A histidine set between a phenylalanine and a tryptophan marks the site where a nanobody is modelled on a nuclease from Candidatus Chloroploca. The structures and binding effects described here are all calculated, and only experiments could confirm them.

Target sequence: MSDELSPPLPSLATIMTAADDLMVPSEQDAPLLPFHWPDDEPLTPATLGALLGLAPETPVEQRELEAFFGPLTRTRPWHGPADHALTERFARLHATLQATLTDPVVYRLGTIEIQVVIVGRDASGALVGLHTTVVET

Starting nanobody: QVQLQESGGGLVQAGGSLRLSCAASGNILSKYINGWYRQAPGKEREFVAAILSSGSTNYADSVKGRFTISRDNAKNTVYLQMNSLKPEDTAVYYCASGFTAYWGQGTQVTVSS

Predicted structure:
């Protein structure tokens, strides 16, 4: 008998399944974990940083979804089957986010240990997405 | 049905310690960001601590050095160790996974001077 909990929204379940077991490569690989933004909280760079416990002056960049996924889906001549399986997983995640979310956007908060938040509105109007951490030195 | 259940709150004198627990009814804690938030009467909810996707931890400036968030995946439980408590730490403390994907019911912490 499984006691696993259901996500509260269908969109969150879809996104979580697409991101399951993926690790975003950087100097410290990290998973992509789902979230549902508070319904009574406006989403701004300031509120996003506050919810993650970041200082108010933390630098924030906004990027297109394509810019985030480009490097993750790029094939190289030396790639083997495992690399291709990974790039295919990221391509499917990218497509899932585009199909599930309206106007998805990527926020990058910080400079060395960068908190990455991918967020958009699902069919119910809820703000949902994925969080990961990228370490760039 | 998703449930997070906080426990460990209570009344404590300033300078004291409490350990809050957040037990999940299901294996969800490793799949989401885990955090603690608090709300005092008449105030907005504020961030306390979180375990981020990388496993690293963040803390509000007001609690750094005094509070420690941790997670025991085997017990499906997140903890908040609160040391050197101050009257301004008085609030209802909520654990959450995935920001608002799952919330607990809250546990009252009251710090007397």
């Amino acid at each position: 008998m499984s006691d696993e909990l259901s996500p509260p929204l269908p969109s969150l379940a879809t996104i979580m399944t697409a991101a399951d077991d993926l690790m975003v490569p950087s100097e410290q690989d990290a998973p992509l974990l789902p979230f549902h933004w508070p319904d009574d909280e406006p989403l701004t760079p300031a509120t996003l940083g506050a919810l993650l416990g970041l200082a108010p002056e933390t630098p924030v960049e906004q990027r297109e979804l394509e810019a985030f996924f480009g490097p993750l889906t790029r094939t190289r001549p030396w790639h083997g089957p495992a690399d291709h399986a990974l790039t295919e997983r990221f391509a499917r995640l990218h497509a899932t986010l585009q199909a599930t979310l309206t106007d998805p956007v990527v926020y990058r908060l910080g400079t060395i240990e960068i908190q990455v938040v991918i967020v958009g509105r699902d069919a119910s109007g809820a703000l949902v997405g994925l969080h990961t951490t990228v370490v760039e030195t | 049905q998703v449930q997070l259940q906080e426990s460990g709150g209570g009344l404590v004198q300033a300078g004291g310690s409490l350990r809050l627990s957040c037990a999940a009814s299901g294996n969800i804690l490793s799949k989401y960001i885990n955090g603690w938030y608090r709300q005092a009467p008449g105030k907005e909810r504020e961030f306390v601590a979180a375990i981020l996707s990388s496993g690293s931890t963040n803390y509000a400036d007001s609690v750094k050095g005094r509070f420690t968030i941790s997670r025991d995946n085997a017990k499906n439980t997140v903890y908040l160790q609160m040391n050197s408590l101050k009257p301004e730490d008085t609030a209802v403390y909520y654990c959450a996974s995935g920001f608002t994907a799952y919330w607990g019911q809250g546990t009252q912490v009251t710090v007397s001077s």

Residues are numbered sequentially along each chain, without an antibody numbering scheme. The histidine is target H36, on a strand that the nanobody's CDR3 runs alongside. CDR2 meets the target strands bearing E113 and H131, while the framework lies against target L51 and L52. Each variant is made from the incumbent, the best design so far, and compared with it.

What does Y102D, at the end of CDR3, do to binding? It is predicted to destabilize the complex severely. The tyrosine packs against target P8, whereas the aspartate variant cannot be placed with confidence. A short, charged side chain is probably a poor replacement for an aromatic face against a proline ring. Y102 stays.

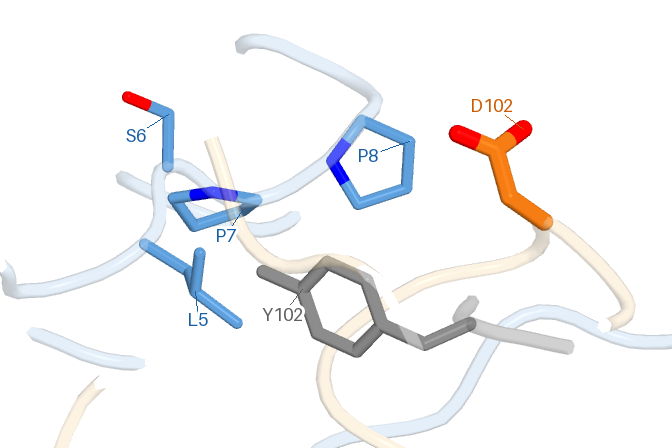
Y102D overlaid on the earlier pose near target S6, P7 and P8, with the old side chain gray, the new one orange and target residues blue. Each close-up shows one of several predicted models, with close polar atoms joined by dashes; the text follows the consensus of the predictions, so the two can differ.

How does F99I, in the middle of CDR3, fare? The predicted effect is positive. Phenylalanine contacts target F35, W37, L51 and L52; isoleucine keeps the two aromatics, gives up the leucines and picks up P38. Binder I33 also gains packing on target L33. A smaller aliphatic group may settle more comfortably into this hydrophobic patch. This variant becomes the incumbent.

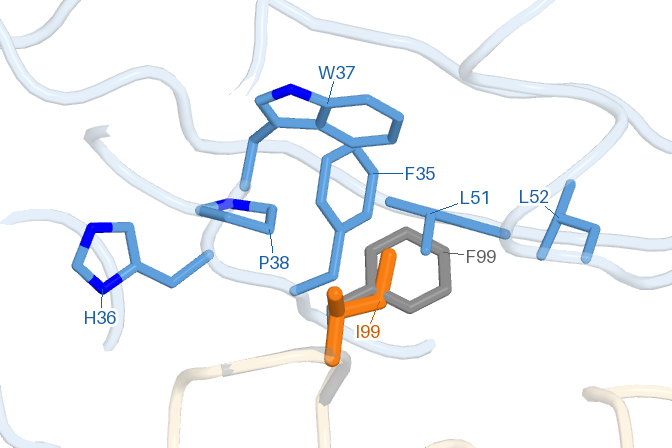
F99I among target F35, W37, P38, L51 and L52.

What follows when N27G in CDR1 is paired with Y102L? A large predicted loss, with no reliable pose. In the incumbent, N27 only grazes target D3, while Y102 packs on target P8 and hydrogen-bonds to the backbone of target S6. Leucine has neither the ring nor the hydroxyl, which makes it a suspect, though the glycine could also contribute. Both are discarded.

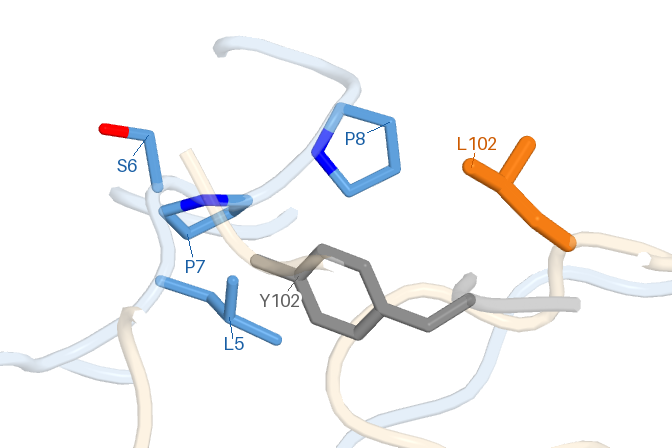
Y102L superimposed on the earlier pose beside target L5, S6, P7 and P8.

What is the effect of G98I in CDR3? It is computed to be highly unfavorable. The glycine forms a backbone-to-backbone hydrogen bond with target H36, and the isoleucine variant has no dependable binding geometry. Such close main-chain pairing may leave no room for a bulky side chain. G98 is retained.

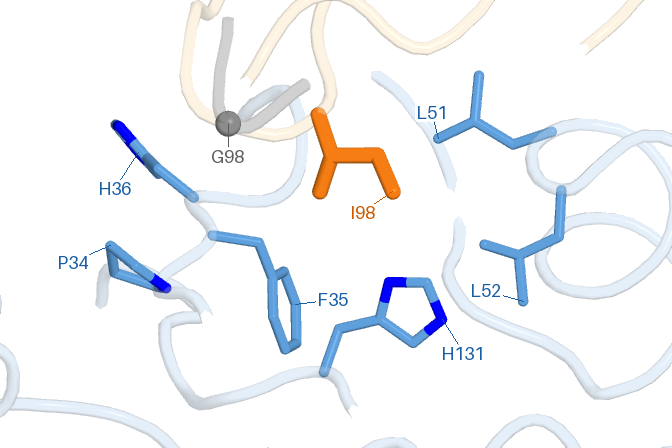
G98I near target P34, F35, H36 and H131.

How do K31Y in CDR1 and Y102M perform together? The variant is predicted to bind far worse, and its placement is uncertain. K31 only brushes target L33 and P34, so it has little to lose, although a tyrosine there might crowd the interface. Methionine removes the aromatic that meets target S6 and P8. The two effects cannot be separated, and neither substitution is kept.

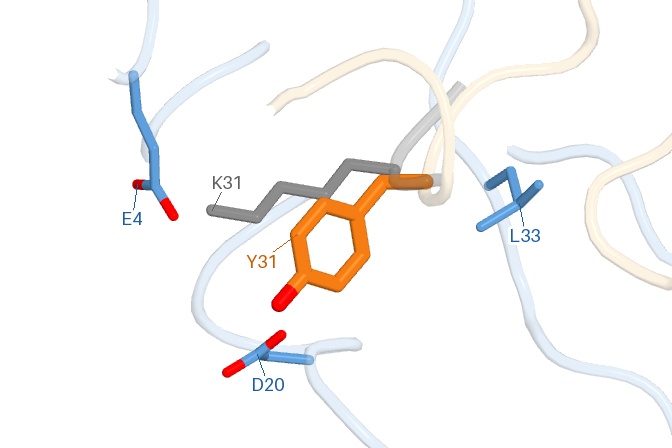
K31Y laid onto the earlier pose, with target E4, D20 and L33.

Does removing a methyl group with T100S in CDR3 matter? The substitution is predicted to stabilize the complex. Like threonine, serine pairs its main chain with target H36, hydrogen-bonds to that residue's backbone and packs on target P38. Elsewhere, binder K31 now rests on target M16. The unchanged local contacts do not explain the gain, though a slimmer side chain might let the loop relax. S100 joins the incumbent.

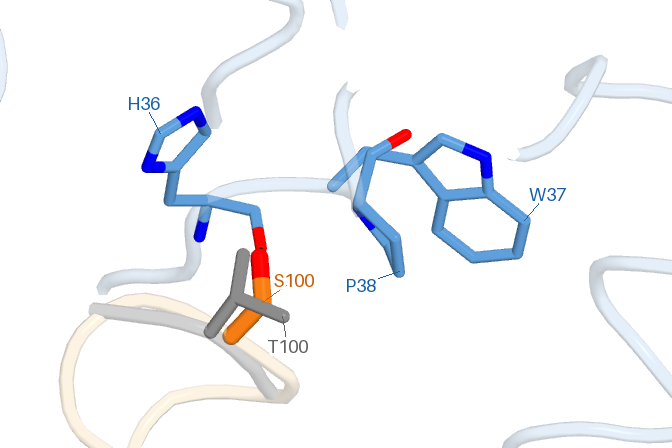
T100S alongside target H36, W37 and P38.

What comes of combining G98H and Y102L in CDR3? The predicted effect is strongly negative, and no convincing pose emerges. Histidine adds bulk where glycine pairs with the backbone of target H36, and leucine replaces the ring lying on target P8. Either could be responsible, since changes at each position have already brought predicted losses. The incumbent stands.

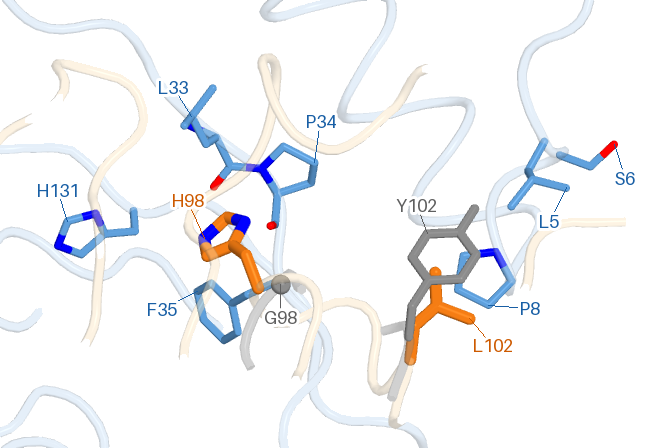
G98H and Y102L overlaid on the earlier pose, near target S6, P8, P34 and F35.

Where does K31I in CDR1, together with S54G in CDR2, lead? To a large predicted loss. Isoleucine preserves the lysine's packing on target M16, but glycine gives up the serine's contact with target T133 and barely reaches A30 and P31. The neighboring binder S53 trades its original hydrogen bonds with target H131 for backbone-mediated ones to target P31, H131 and T133. This rearrangement points toward CDR2, without isolating the cause. The pair is dropped.

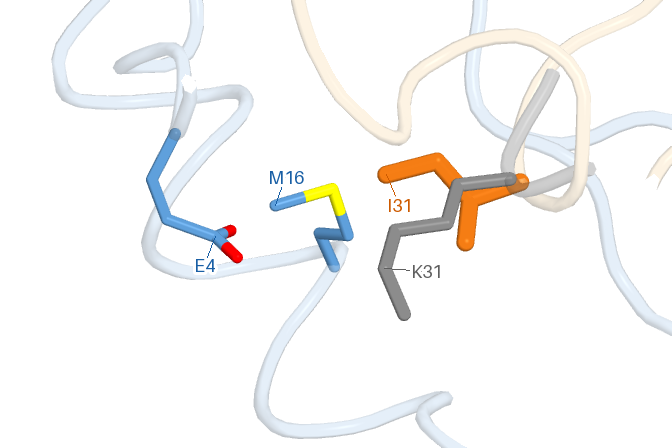
K31I with target E4 and M16.

What changes with N58R in CDR2? Predicted binding stays about the same. Asparagine hydrogen-bonds to the backbone of target L52 and G53, whereas arginine packs on target G53 and L54, and binder I33 loses contact with target H131. The new packing may roughly offset what is given up. N58 remains.

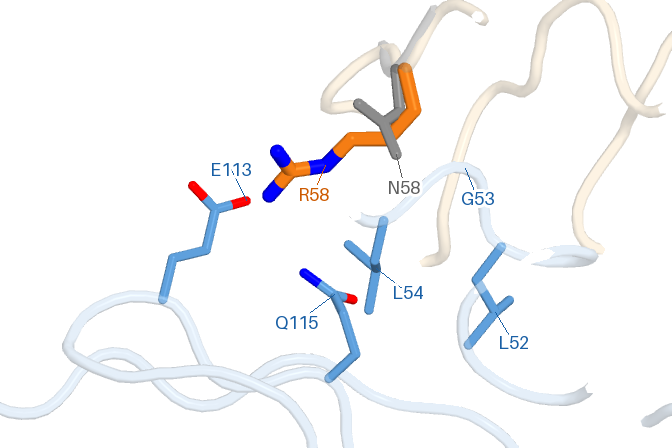
N58R beside target L52, G53 and L54.

How does a positive charge, introduced by Y102R, affect the complex? It is computed to be very unfavorable. The tyrosine's packing on target P8 gives way to a model with no trustworthy pose. With both charges faring badly alone, and leucine and methionine doing so in pairs, the likeliest reading is that this spot needs the tyrosine's flat ring. The incumbent is unchanged.

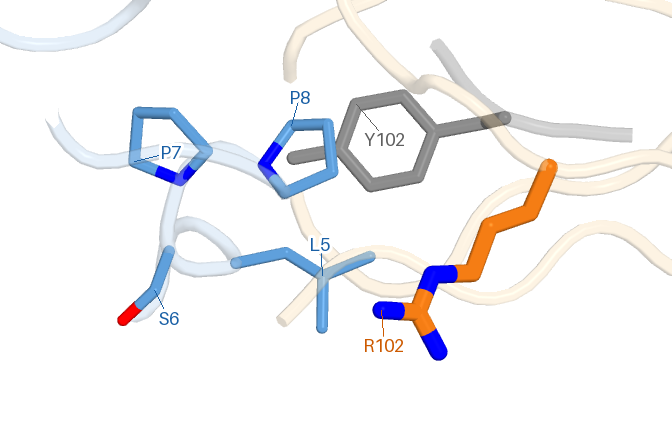
Y102R superimposed on the earlier pose near target S6, P7 and P8.

What does S54V in CDR2 do on its own? The variant is predicted to bind much worse. Valine keeps the contact with target T133 and adds Q28 and A30, while binder L52 and N58 also gain packing. However, framework Y37 loses its hydrogen bond to the backbone of target L51, and binder S53 stops packing on target H131. The branched side chain may nudge the whole nanobody out of position, so extra contacts need not mean a better fit. S54 is kept.

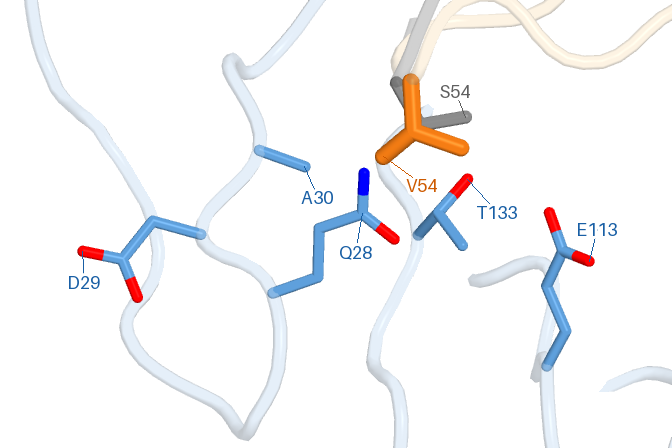
S54V among target Q28, A30 and T133.

What about Y59M, at the far end of CDR2? The predicted effect is neutral. Both side chains lie at the margin of the interface, scarcely touching target G53. Binder Q3 loses its packing on target L5, and binder K31 its packing on target M16, at no evident cost. The substitution is not adopted.

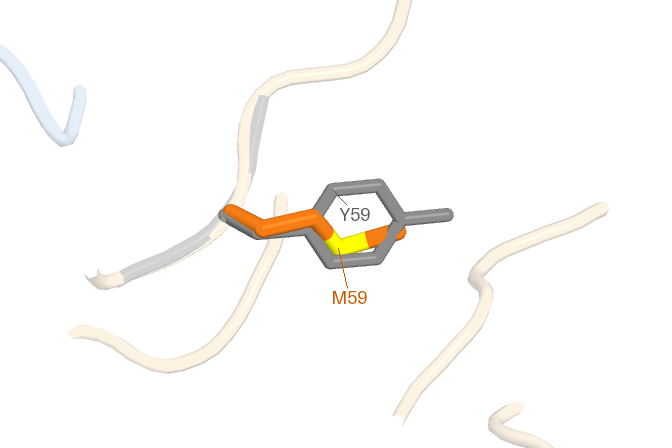
Y59M, with no target residue close enough to be drawn.

How do G26R in CDR1 and S56D in CDR2 act together? They leave predicted binding essentially unchanged. Arginine packs on target E4 and L5, where glycine has no steady contact, and binder V2 takes over from Q3 against target L5. Aspartate replaces the serine's hydrogen bond to target E113 with a like charge close by. A gain and a penalty may cancel, or both may be minor. Neither is carried forward.

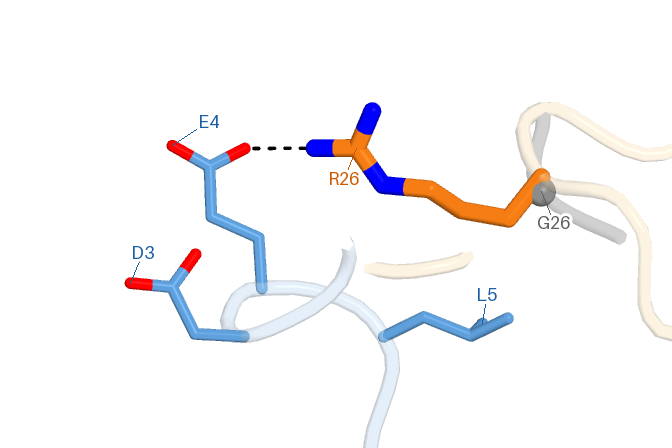
G26R next to target D3, E4 and L5.

What happens with L52S in the nanobody's CDR2? It is predicted to destabilize the complex greatly, leaving the pose in doubt. The leucine only lightly touches target L52, Q115 and H131, so its contacts hardly explain the size of the effect. It may support the shape of CDR2 or shield nearby hydrogen bonds from water. The leucine stays.

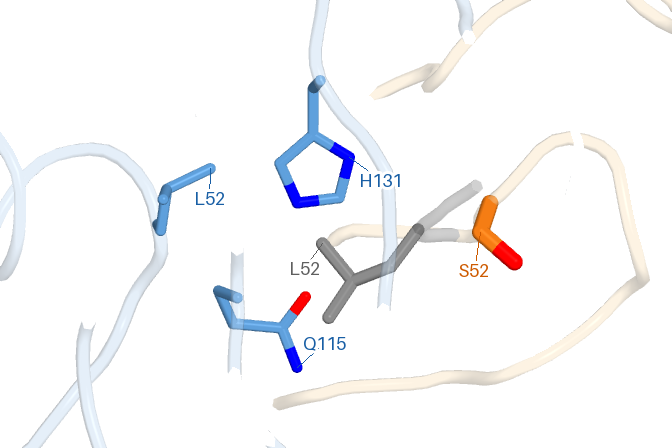
Binder L52S laid onto the earlier pose near target L52, Q115 and H131.

What results from pairing I99L with A101V in CDR3? A predicted gain. Leucine holds on to target F35 and W37 while releasing P38. Where alanine merely skims target L12 and H36, valine packs on both and on F35. Filling that largely hydrophobic space is a plausible source of the gain, but neither substitution is tested alone. Both enter the incumbent.

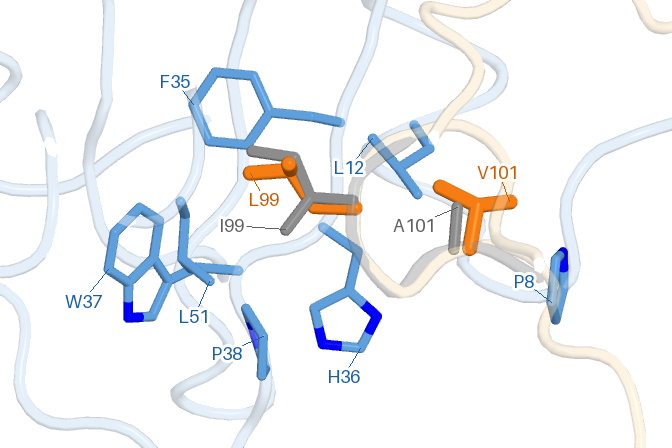
I99L and A101V among target L12, F35, H36, W37 and P38.

This incumbent is the best design overall. It differs from the start by F99L, T100S and A101V, has a confidently modelled interface and is predicted to bind far better.

Final nanobody: QVQLQESGGGLVQAGGSLRLSCAASGNILSKYINGWYRQAPGKEREFVAAILSSGSTNYADSVKGRFTISRDNAKNTVYLQMNSLKPEDTAVYYCASGLSVYWGQGTQVTVSS

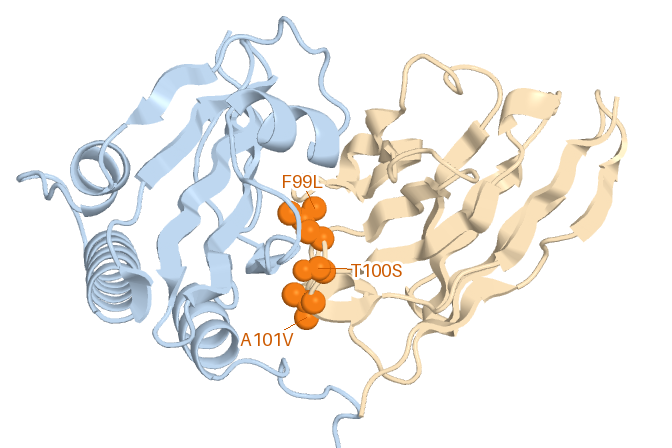
The final complex, with the target pale blue, the binder pale orange and side chains that differ from the start as orange spheres.

For this target, the predictions favor a CDR3 fitted closely along the H36 strand. That means glycine at binder position 98 and serine at 100 for backbone pairing, a medium aliphatic side chain at 99 against target F35 and W37, and tyrosine at 102 against target S6 and P8. Valine at 101, reaching target L12, is favored in company with leucine at 99.

In CDR2, the predictions favor keeping leucine at 52 and a small, polar serine at 54. Binder S53, bonded to target H131, and framework Y37 and F47, around target L51, also carry the modelled interface, though they are never varied. Positions 58 and 59 tolerate the substitutions tried, as do 26 and 56 when changed together, with no predicted benefit. The changes to avoid are bulk at 98, serine at 52, valine and possibly glycine at 54, and any loss of the tyrosine at 102.